Nanobody substitutions against a macro domain-containing protein

The target is a macro domain-containing protein.

Target sequence: MIFVFGSNLAGRHGKGAALHARQTYGAKYGVGVGPTGRAYAIPTKDEQIRTLPLECIAPYVTDFLAYARDNPHLEFAVTRIGCGLAGYMDVQIAPMFKAAPENCHLPDGWRSTHR

Starting nanobody, numbered sequentially along the chain: EVQLVESGGGLVQPGGSLTLSCAASGFTGTFYVMAWYRQAPGKKRELVAYILSSGDADYMKSVKGRFTISRDNAKNSVYLQMNSLRAEDTAVYYCAAVTRTSFKVYWGQGTLVTVSS

Modelled complex:
Amino acid sequence: MIFVFGSNLAGRHGKGAALHARQTYGAKYGVGVGPTGRAYAIPTKDEQIRTLPLECIAPYVTDFLAYARDNPHLEFAVTRIGCGLAGYMDVQIAPMFKAAPENCHLPDGWRSTHR
Amino acid sequence: EVQLVESGGGLVQPGGSLTLSCAASGFTGTFYVMAWYRQAPGKKRELVAYILSSGDADYMKSVKGRFTISRDNAKNSVYLQMNSLRAEDTAVYYCAAVTRTSFKVYWGQGTLVTVSS
């Protein structure tokens, strides 16, 4: 199970899901984007821990979905990225994941289990 | 100004049904997302269901199969058909709408649904 978490671009992983990713899933300090250990970092904050605009987050989610499609034998546990300290609402983030492949396990309410 | 107005709440017995409606006014165009949230006393407001302008919808697990969200893009309206209601569904239900470009969220005032014998 790959832990998918909201990060900052500097990869500081100091609080919340990012700290959990570092402590439990081997996410490396300094890696703020993409696969790292048994985790995957989706940036929601910049290098100064300021919240990224949704327009900036969306392409990183697209990159994650492509990675998930390219690795159908892996399973991904997706957290509510952007909805914690970054301050976004589920309805702003969840639609970015609508095309997620079946190996992505999304938060409750983000996707029907099957069509 | 953009206003969202919910209607259709009320008192219903367990196993019963209600239809919630929400109409948006003061907005030109089509919202990217329309959604229903709910909040029970002492609990956080939680997403119940959302629907995209395409008609694609998703639901929280506890309501899937019992609730159906739909929308009318021409009327900027969203609906929630609630069937097989349970005491745990008792909450204030809020309509939400999200704009396409800025992702701004507009909220309604809420409508109370009480499921009780």
């Amino acid at each position: 199970m790959i832990f998918v978490f909201g990060s900052n671009l500097a990869g500081r992983h100091g609080k919340g899901a990012a700290l959990h990713a570092r402590q439990t899933y081997g996410a490396k300090y300094g890696v703020g984007v993409g696969p790292t250990g048994r985790a995957y970092a989706i940036p929601t904050k910049d290098e100064q821990i300021r919240t990224l605009p949704l327009e900036c987050i969306a392409p990183y989610v697209t990159d994650f979905l492509a990675y998930a499609r390219d690795n159908p034998h892996l399973e991904f546990a997706v957290t509510r990225i952007g909805c914690g300290l970054a301050g976004y609402m589920d309805v702003q983030i969840a639609p970015m994941f609508k095309a997620a492949p079946e190996n992505c396990h999304l938060p409750d309410g983000w996707r029907s289990t099957h069509r | 100004e953009v206003q969202l107005v919910e209607s259709g709440g009320g008192l219903v017995q367990p196993g019963g049904s209600l239809t919630l409606s929400c109409a948006a006014s003061g907005f030109t165009g089509t919202f990217y997302v329309m959604a229903w949230y709910r909040q029970a006393p002492g609990k956080k407001r939680e997403l119940v269901a959302y629907i995209l302008s395409s008609g694609d919808a998703d639901y929280m697990k506890s309501v899937k199969g019992r609730f159906t969200i739909s929308r009318d893009n021409a009327k900027n309206s969203v609906y929630l058909q609630m069937n097989s209601l349970r005491a745990e569904d008792t909450a204030v239900y809020y309509c939400a709408a999200v704009t396409r470009t800025s992702f701004k969220v507009y909220w309604g005032q809420g409508t109370l649904v009480t499921v009780s014998s």

All structures and binding changes here are computed predictions, not experimental observations.

1. What do A57P and F103P do to the starting nanobody? Predicted binding is stronger, and this mutant becomes the running best. In CDR3, Pro103 keeps the backbone hydrogen bond to target Gln92 but gives up Phe103's contact with target Leu54. In CDR2, Pro57 grazes target Lys98, where alanine had no stable partner. Binder Tyr37 also gains a hydrogen bond to target Asp90. Neither proline can be credited alone.

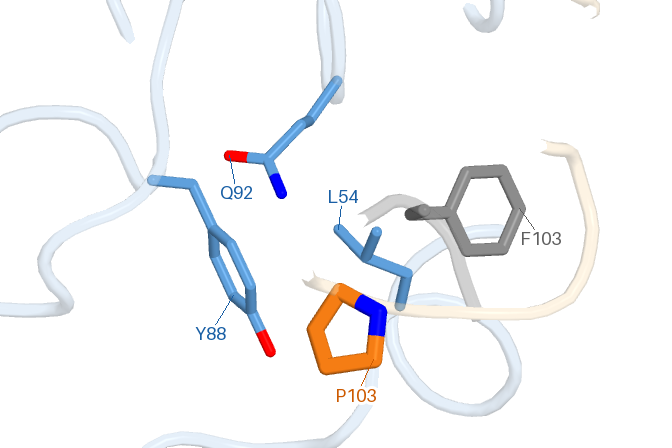
F103P near target Leu54, Tyr88 and Gln92, with the old binder overlaid on the new pose, the old side chain gray, the new one orange and target residues blue. Dashes in these pictures mark polar contacts in a single prediction; a bond that most other predictions lack is treated as absent in the text.

2. How does the running best respond to Y32L with D56L? Modelled binding is much weaker. Tyr32 in CDR1 rested against target Pro95, and Asp56 in CDR2 formed a salt bridge with target Lys98. Leucine supplies neither a ring nor a charge, so either loss could matter, but the mutant has no reliable pose to inspect.

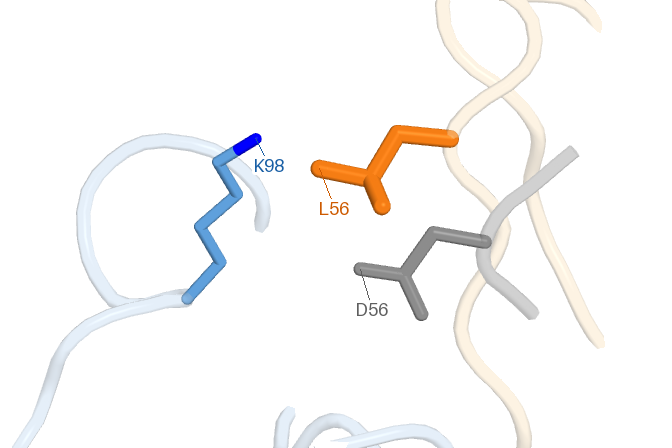
D56L beside target Lys98.

3. What happens with Y50H? Predicted binding weakens sharply. Tyr50 in CDR2 lay against target Ala94, Lys98 and Trp110 and hydrogen-bonded to the Trp110 backbone. The mutant cannot be placed with confidence, but the shorter, more polar histidine probably cannot provide both that packing and that reach.

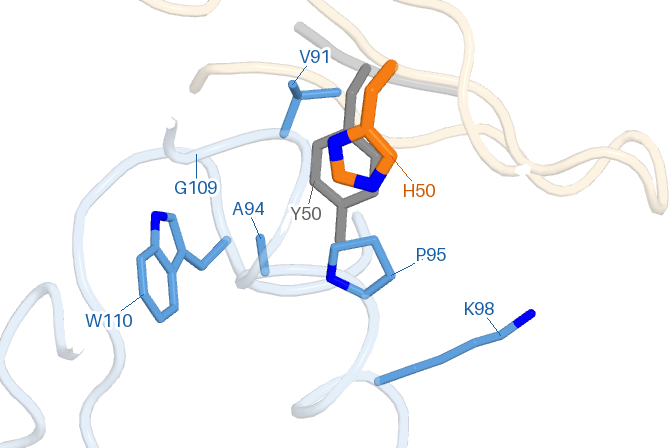
Y50H among target Val91, Ala94, Lys98 and Trp110.

4. What does D56L do by itself? Binding is predicted to be much weaker, even with binder Tyr32 intact. No dependable pose emerges. A likely cause is that, in this background, the binder relies on Asp56 pairing with target Lys98, whose charge leucine cannot balance.

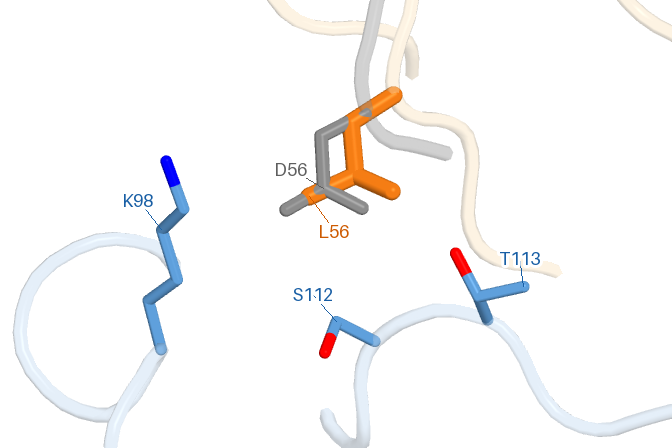
D56L near target Lys98, Ser112 and Thr113.

5. How does L52E fare? It gives weaker predicted binding. Leu52 in CDR2 nestled against target Pro95 and Lys98, whereas Glu52 forms a salt bridge with Lys98 and loses that packing. Binder Tyr50 also loses its contact with this lysine. The new charge pair apparently does not repay the lost nonpolar contact.

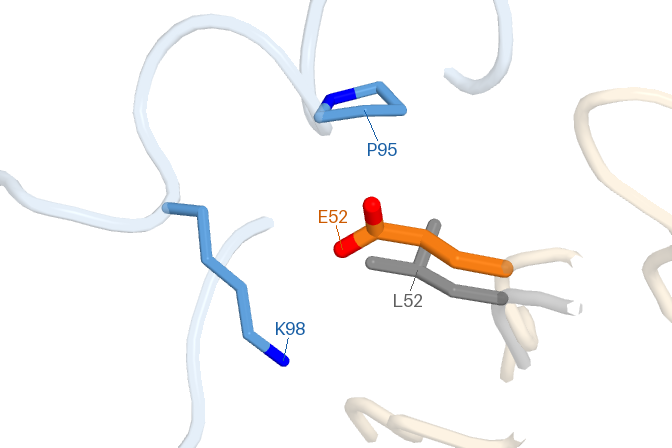
L52E beside target Pro95 and Lys98.

6. What comes of combining D56W and P103K? Computed binding is far weaker. Tryptophan removes the acid that paired with target Lys98, while lysine replaces the proline whose backbone bonded to target Gln92. The new contacts are uncertain. Given D56L, losing the acid may be enough, though the effect of Lys103 is not isolated.

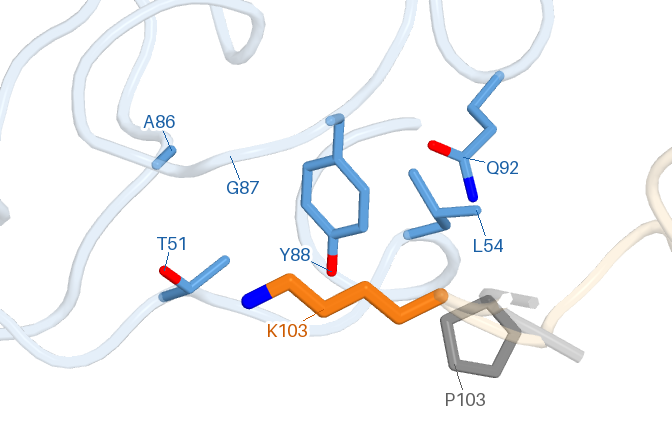
P103K near target Leu54, Tyr88 and Gln92.

7. What about V33I with D58E? Predicted binding becomes much weaker. Val33 in CDR1 touched target Val91. Asp58 in CDR2 formed a salt bridge with target Lys98, lay against Trp110 and Arg111, and hydrogen-bonded to the Ser112 backbone. Each substitution adds just one carbon, suggesting a tight fit at one or both sites, but no trustworthy pose confirms this.

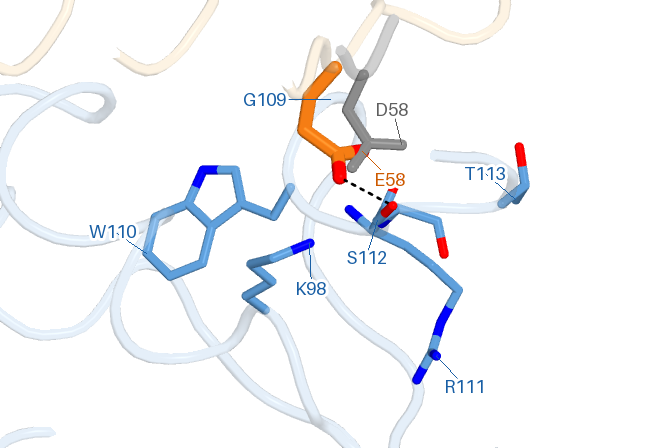
D58E with target Lys98 and the stretch from Gly109 to Thr113.

8. What is the effect of P103H? Predicted binding strengthens, and His103 joins the running best. It keeps the backbone hydrogen bond to target Gln92 and restores the contact with target Leu54 that proline lacked. Binder Val98 also regains target Val91, although binder Tyr37 loses its bond to target Asp90. The recovered packing plausibly explains the gain.

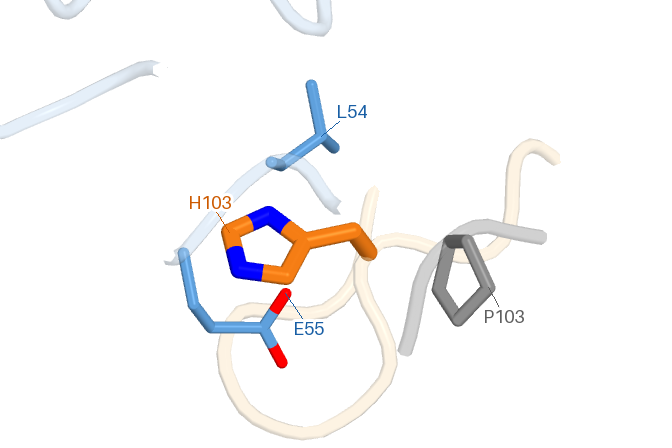
P103H near target Leu54 and Glu55, with the old binder overlaid on the new pose.

9. How do Y32N and V105Y fare together? The mutant is predicted to bind more weakly. Asn32 loses the tyrosine's contact with target Pro95. In CDR3, Val105 sat against target Val91 and Gln92, whereas the bulkier Tyr105 meets target Met89 instead. Both substitutions give up existing packing, and either could be responsible.

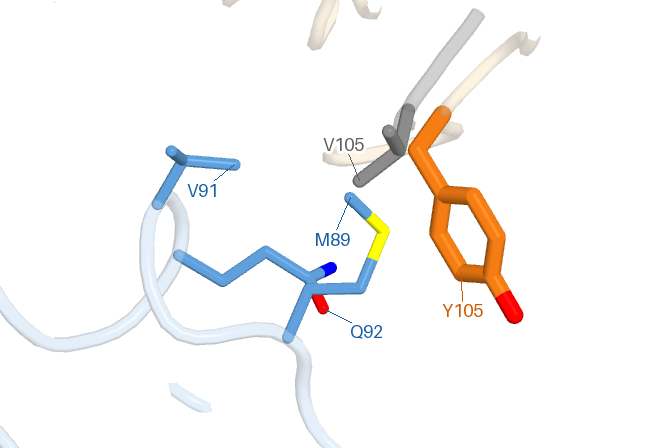
V105Y near target Met89, Val91 and Gln92.

10. What does D58S do? Predicted binding is much stronger, and the substitution is carried forward. Ser58 gives up aspartate's contacts, including the salt bridge to target Lys98, and hydrogen-bonds to the backbone of target Gly109 and Arg111. Binder Pro57 gains a backbone-to-backbone bond with target Thr113, and binder Met60 meets target Asp108. A small, neutral hydroxyl side chain seems to let this target loop settle along CDR2.

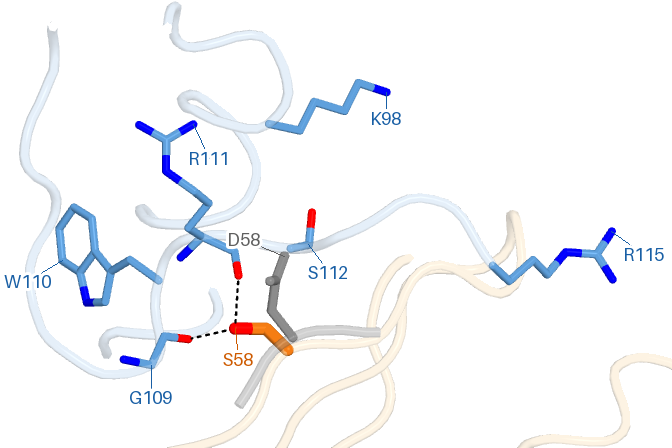
D58S with target Lys98, Gly109, Trp110, Arg111 and Ser112.

11. How does Y50T affect the running best? Modelled binding turns much weaker. Tyr50 covered target Val91, Ala94 and Trp110 and bonded to the Trp110 backbone, while Thr50 only brushes Val91. Threonine retains a hydroxyl, but presumably needs the missing ring to fill the space and reach that backbone.

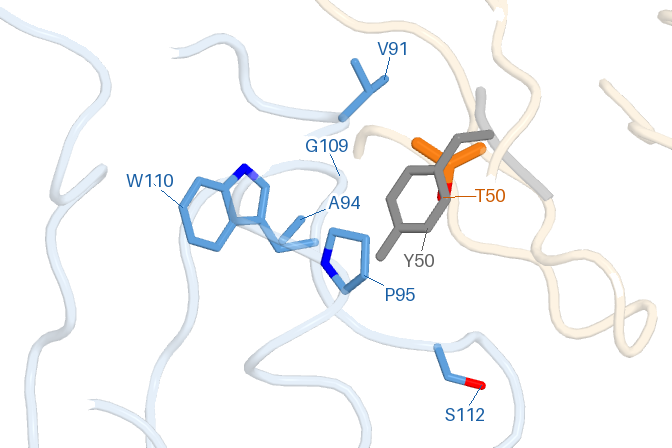
Y50T among target Val91, Ala94, Pro95 and Trp110.

12. What follows from D56N? Predicted binding is essentially unchanged, and the running best keeps Asp56. Since D58S, this aspartate lies against target Thr113 and His114 and bonds to the Arg115 backbone, no longer pairing with Lys98. Asn56 makes only light contact with target Ser112 and His114. Its similar size and polarity may suffice now that the salt bridge is gone.

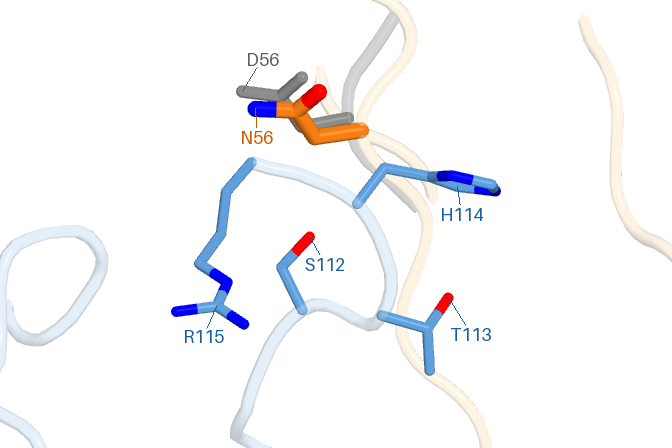
D56N near target Ser112, Thr113, His114 and Arg115.

13. What happens when G55W accompanies D56Y? Computed binding is weaker. Gly55 in CDR2 only skimmed target Arg115, whereas Trp55 leans on target Lys98 and hydrogen-bonds to Ser112. Tyr56 keeps target His114 but loses Thr113 and the bond to Arg115. The two large rings may disturb the loop's fit, though their effects cannot be separated.

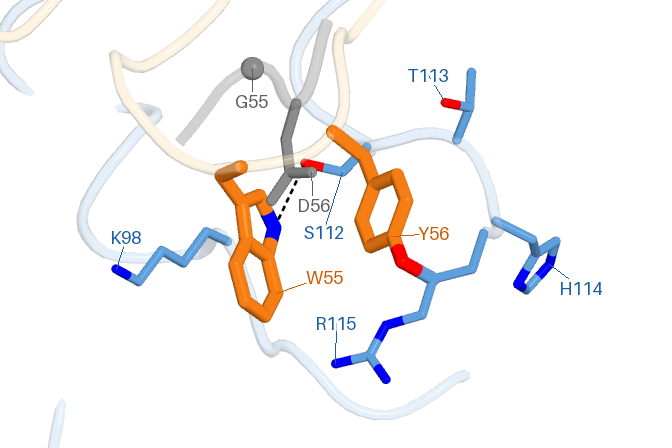
G55W and D56Y with target Lys98 and the stretch from Ser112 to Arg115.

14. And G55Q on its own? Binding is predicted to be weaker. Gln55 finds no lasting partner, losing glycine's faint contact with target Arg115. Binder Ser58 trades its bond to the target Gly109 backbone for one to Ser112, and binder Met60 leaves target Asp108. Glycine's small size or backbone freedom may help keep CDR2 aligned.

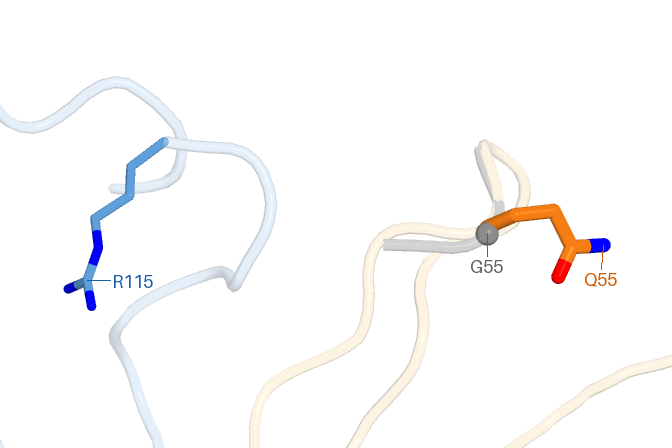
G55Q beside target Arg115.

15. How does D56R turn out? It weakens predicted binding. Arg56 only grazes target Lys98, Ser112, Thr113 and His114, and lacks aspartate's bond to the Arg115 backbone. A long, positive side chain probably sits poorly near the target's own lysine and arginine.

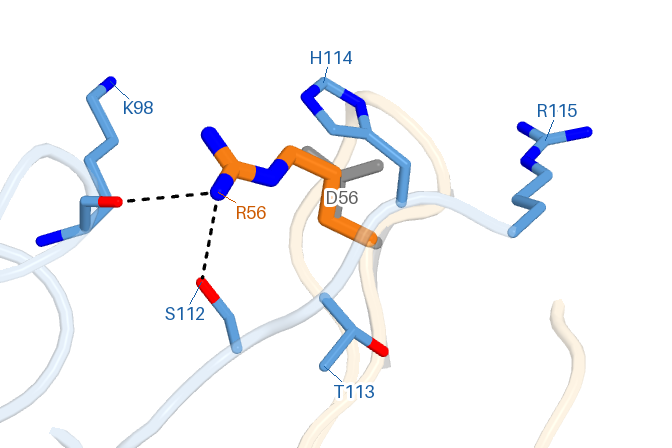
D56R with target Lys98 and the stretch from Ser112 to Arg115.

16. What do S54L and G55A do together? The modelled interaction is weaker. Binder position 54 has no stable target contact before or after, and Ala55 loses glycine's light touch on target Arg115, so direct contacts explain little. Binder Ser58 and Met60 lose the same partners as with G55Q, which hints at the missing glycine without excluding an effect of S54L.

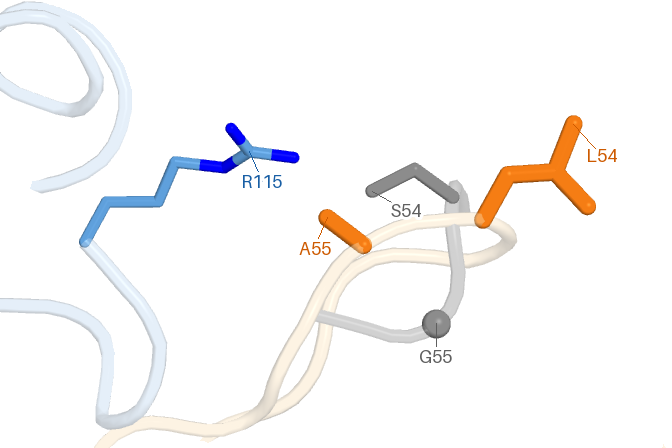
S54L and G55A near target Arg115.

17. What results from pairing Y50L with D56N? Predicted binding is far weaker. Leu50 merely brushes target Ala94 and Gly109, losing tyrosine's broad packing and its bond to the target Trp110 backbone. Asn56 exchanges aspartate's contacts for a hydrogen bond to target Ser112. Because D56N alone changes little, Y50L is the likely cause.

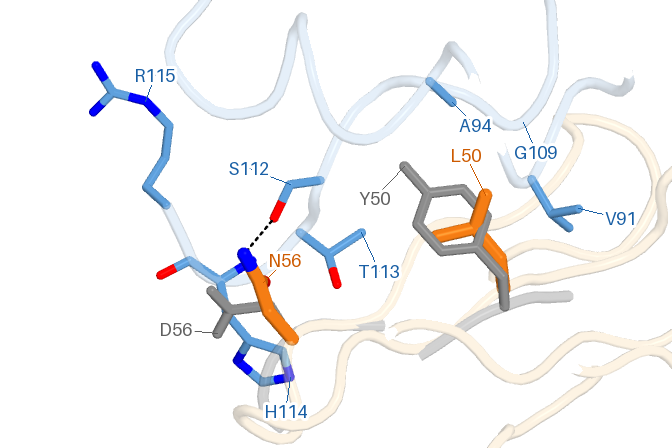
Y50L and D56N near target Val91, Ala94, Gly109, Ser112 and His114.

The overall best is mutant 10, which carries A57P, D58S and F103H relative to the start. Its interface is modelled with confidence, and its predicted binding is much stronger than that of the starting nanobody.

Final sequence: EVQLVESGGGLVQPGGSLTLSCAASGFTGTFYVMAWYRQAPGKKRELVAYILSSGDPSYMKSVKGRFTISRDNAKNSVYLQMNSLRAEDTAVYYCAAVTRTSHKVYWGQGTLVTVSS

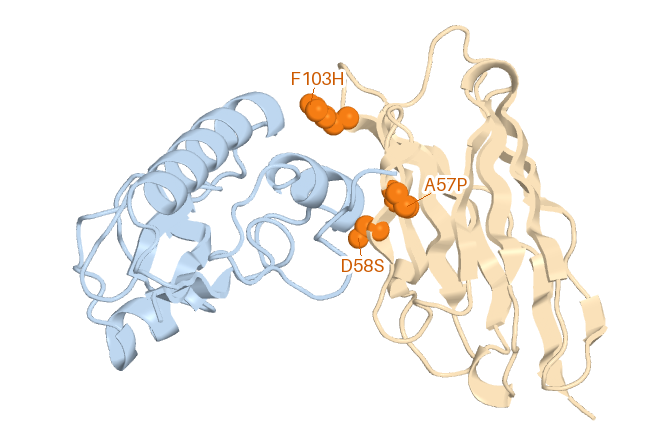
The whole final complex, with the target pale blue, the binder pale orange and the side chains that differ from the start as orange spheres.

The predictions favor a binder that covers the target's nonpolar Val91, Ala94 and Pro95 while hydrogen-bonding to the backbone of its loop from Asp108 to Arg115. Binder Tyr50 does both, and histidine, threonine and leucine all appear to be poor replacements. Position 52 does better with nonpolar leucine than with glutamate, and position 58 with small, neutral serine than with an acid. Nearby, the favored CDR2 has glycine at 55, a compact polar aspartate or asparagine at 56, and proline at 57, although that proline is never tested alone.

In CDR3, the predictions favor histidine over proline at 103, where it reaches target Leu54 and keeps the backbone bond to Gln92. Binder Tyr32, Val33 and Val105 are reasonable to keep, though they are only changed in double mutants. Framework Tyr37 and Trp107 cover target Met89, and framework Met60 and Lys61 meet target Asp108, with no alternatives tested. The changes to avoid are removing the binder's Tyr50 ring, adding a side chain at 55, and placing a nonpolar, bulky or positive residue at 56.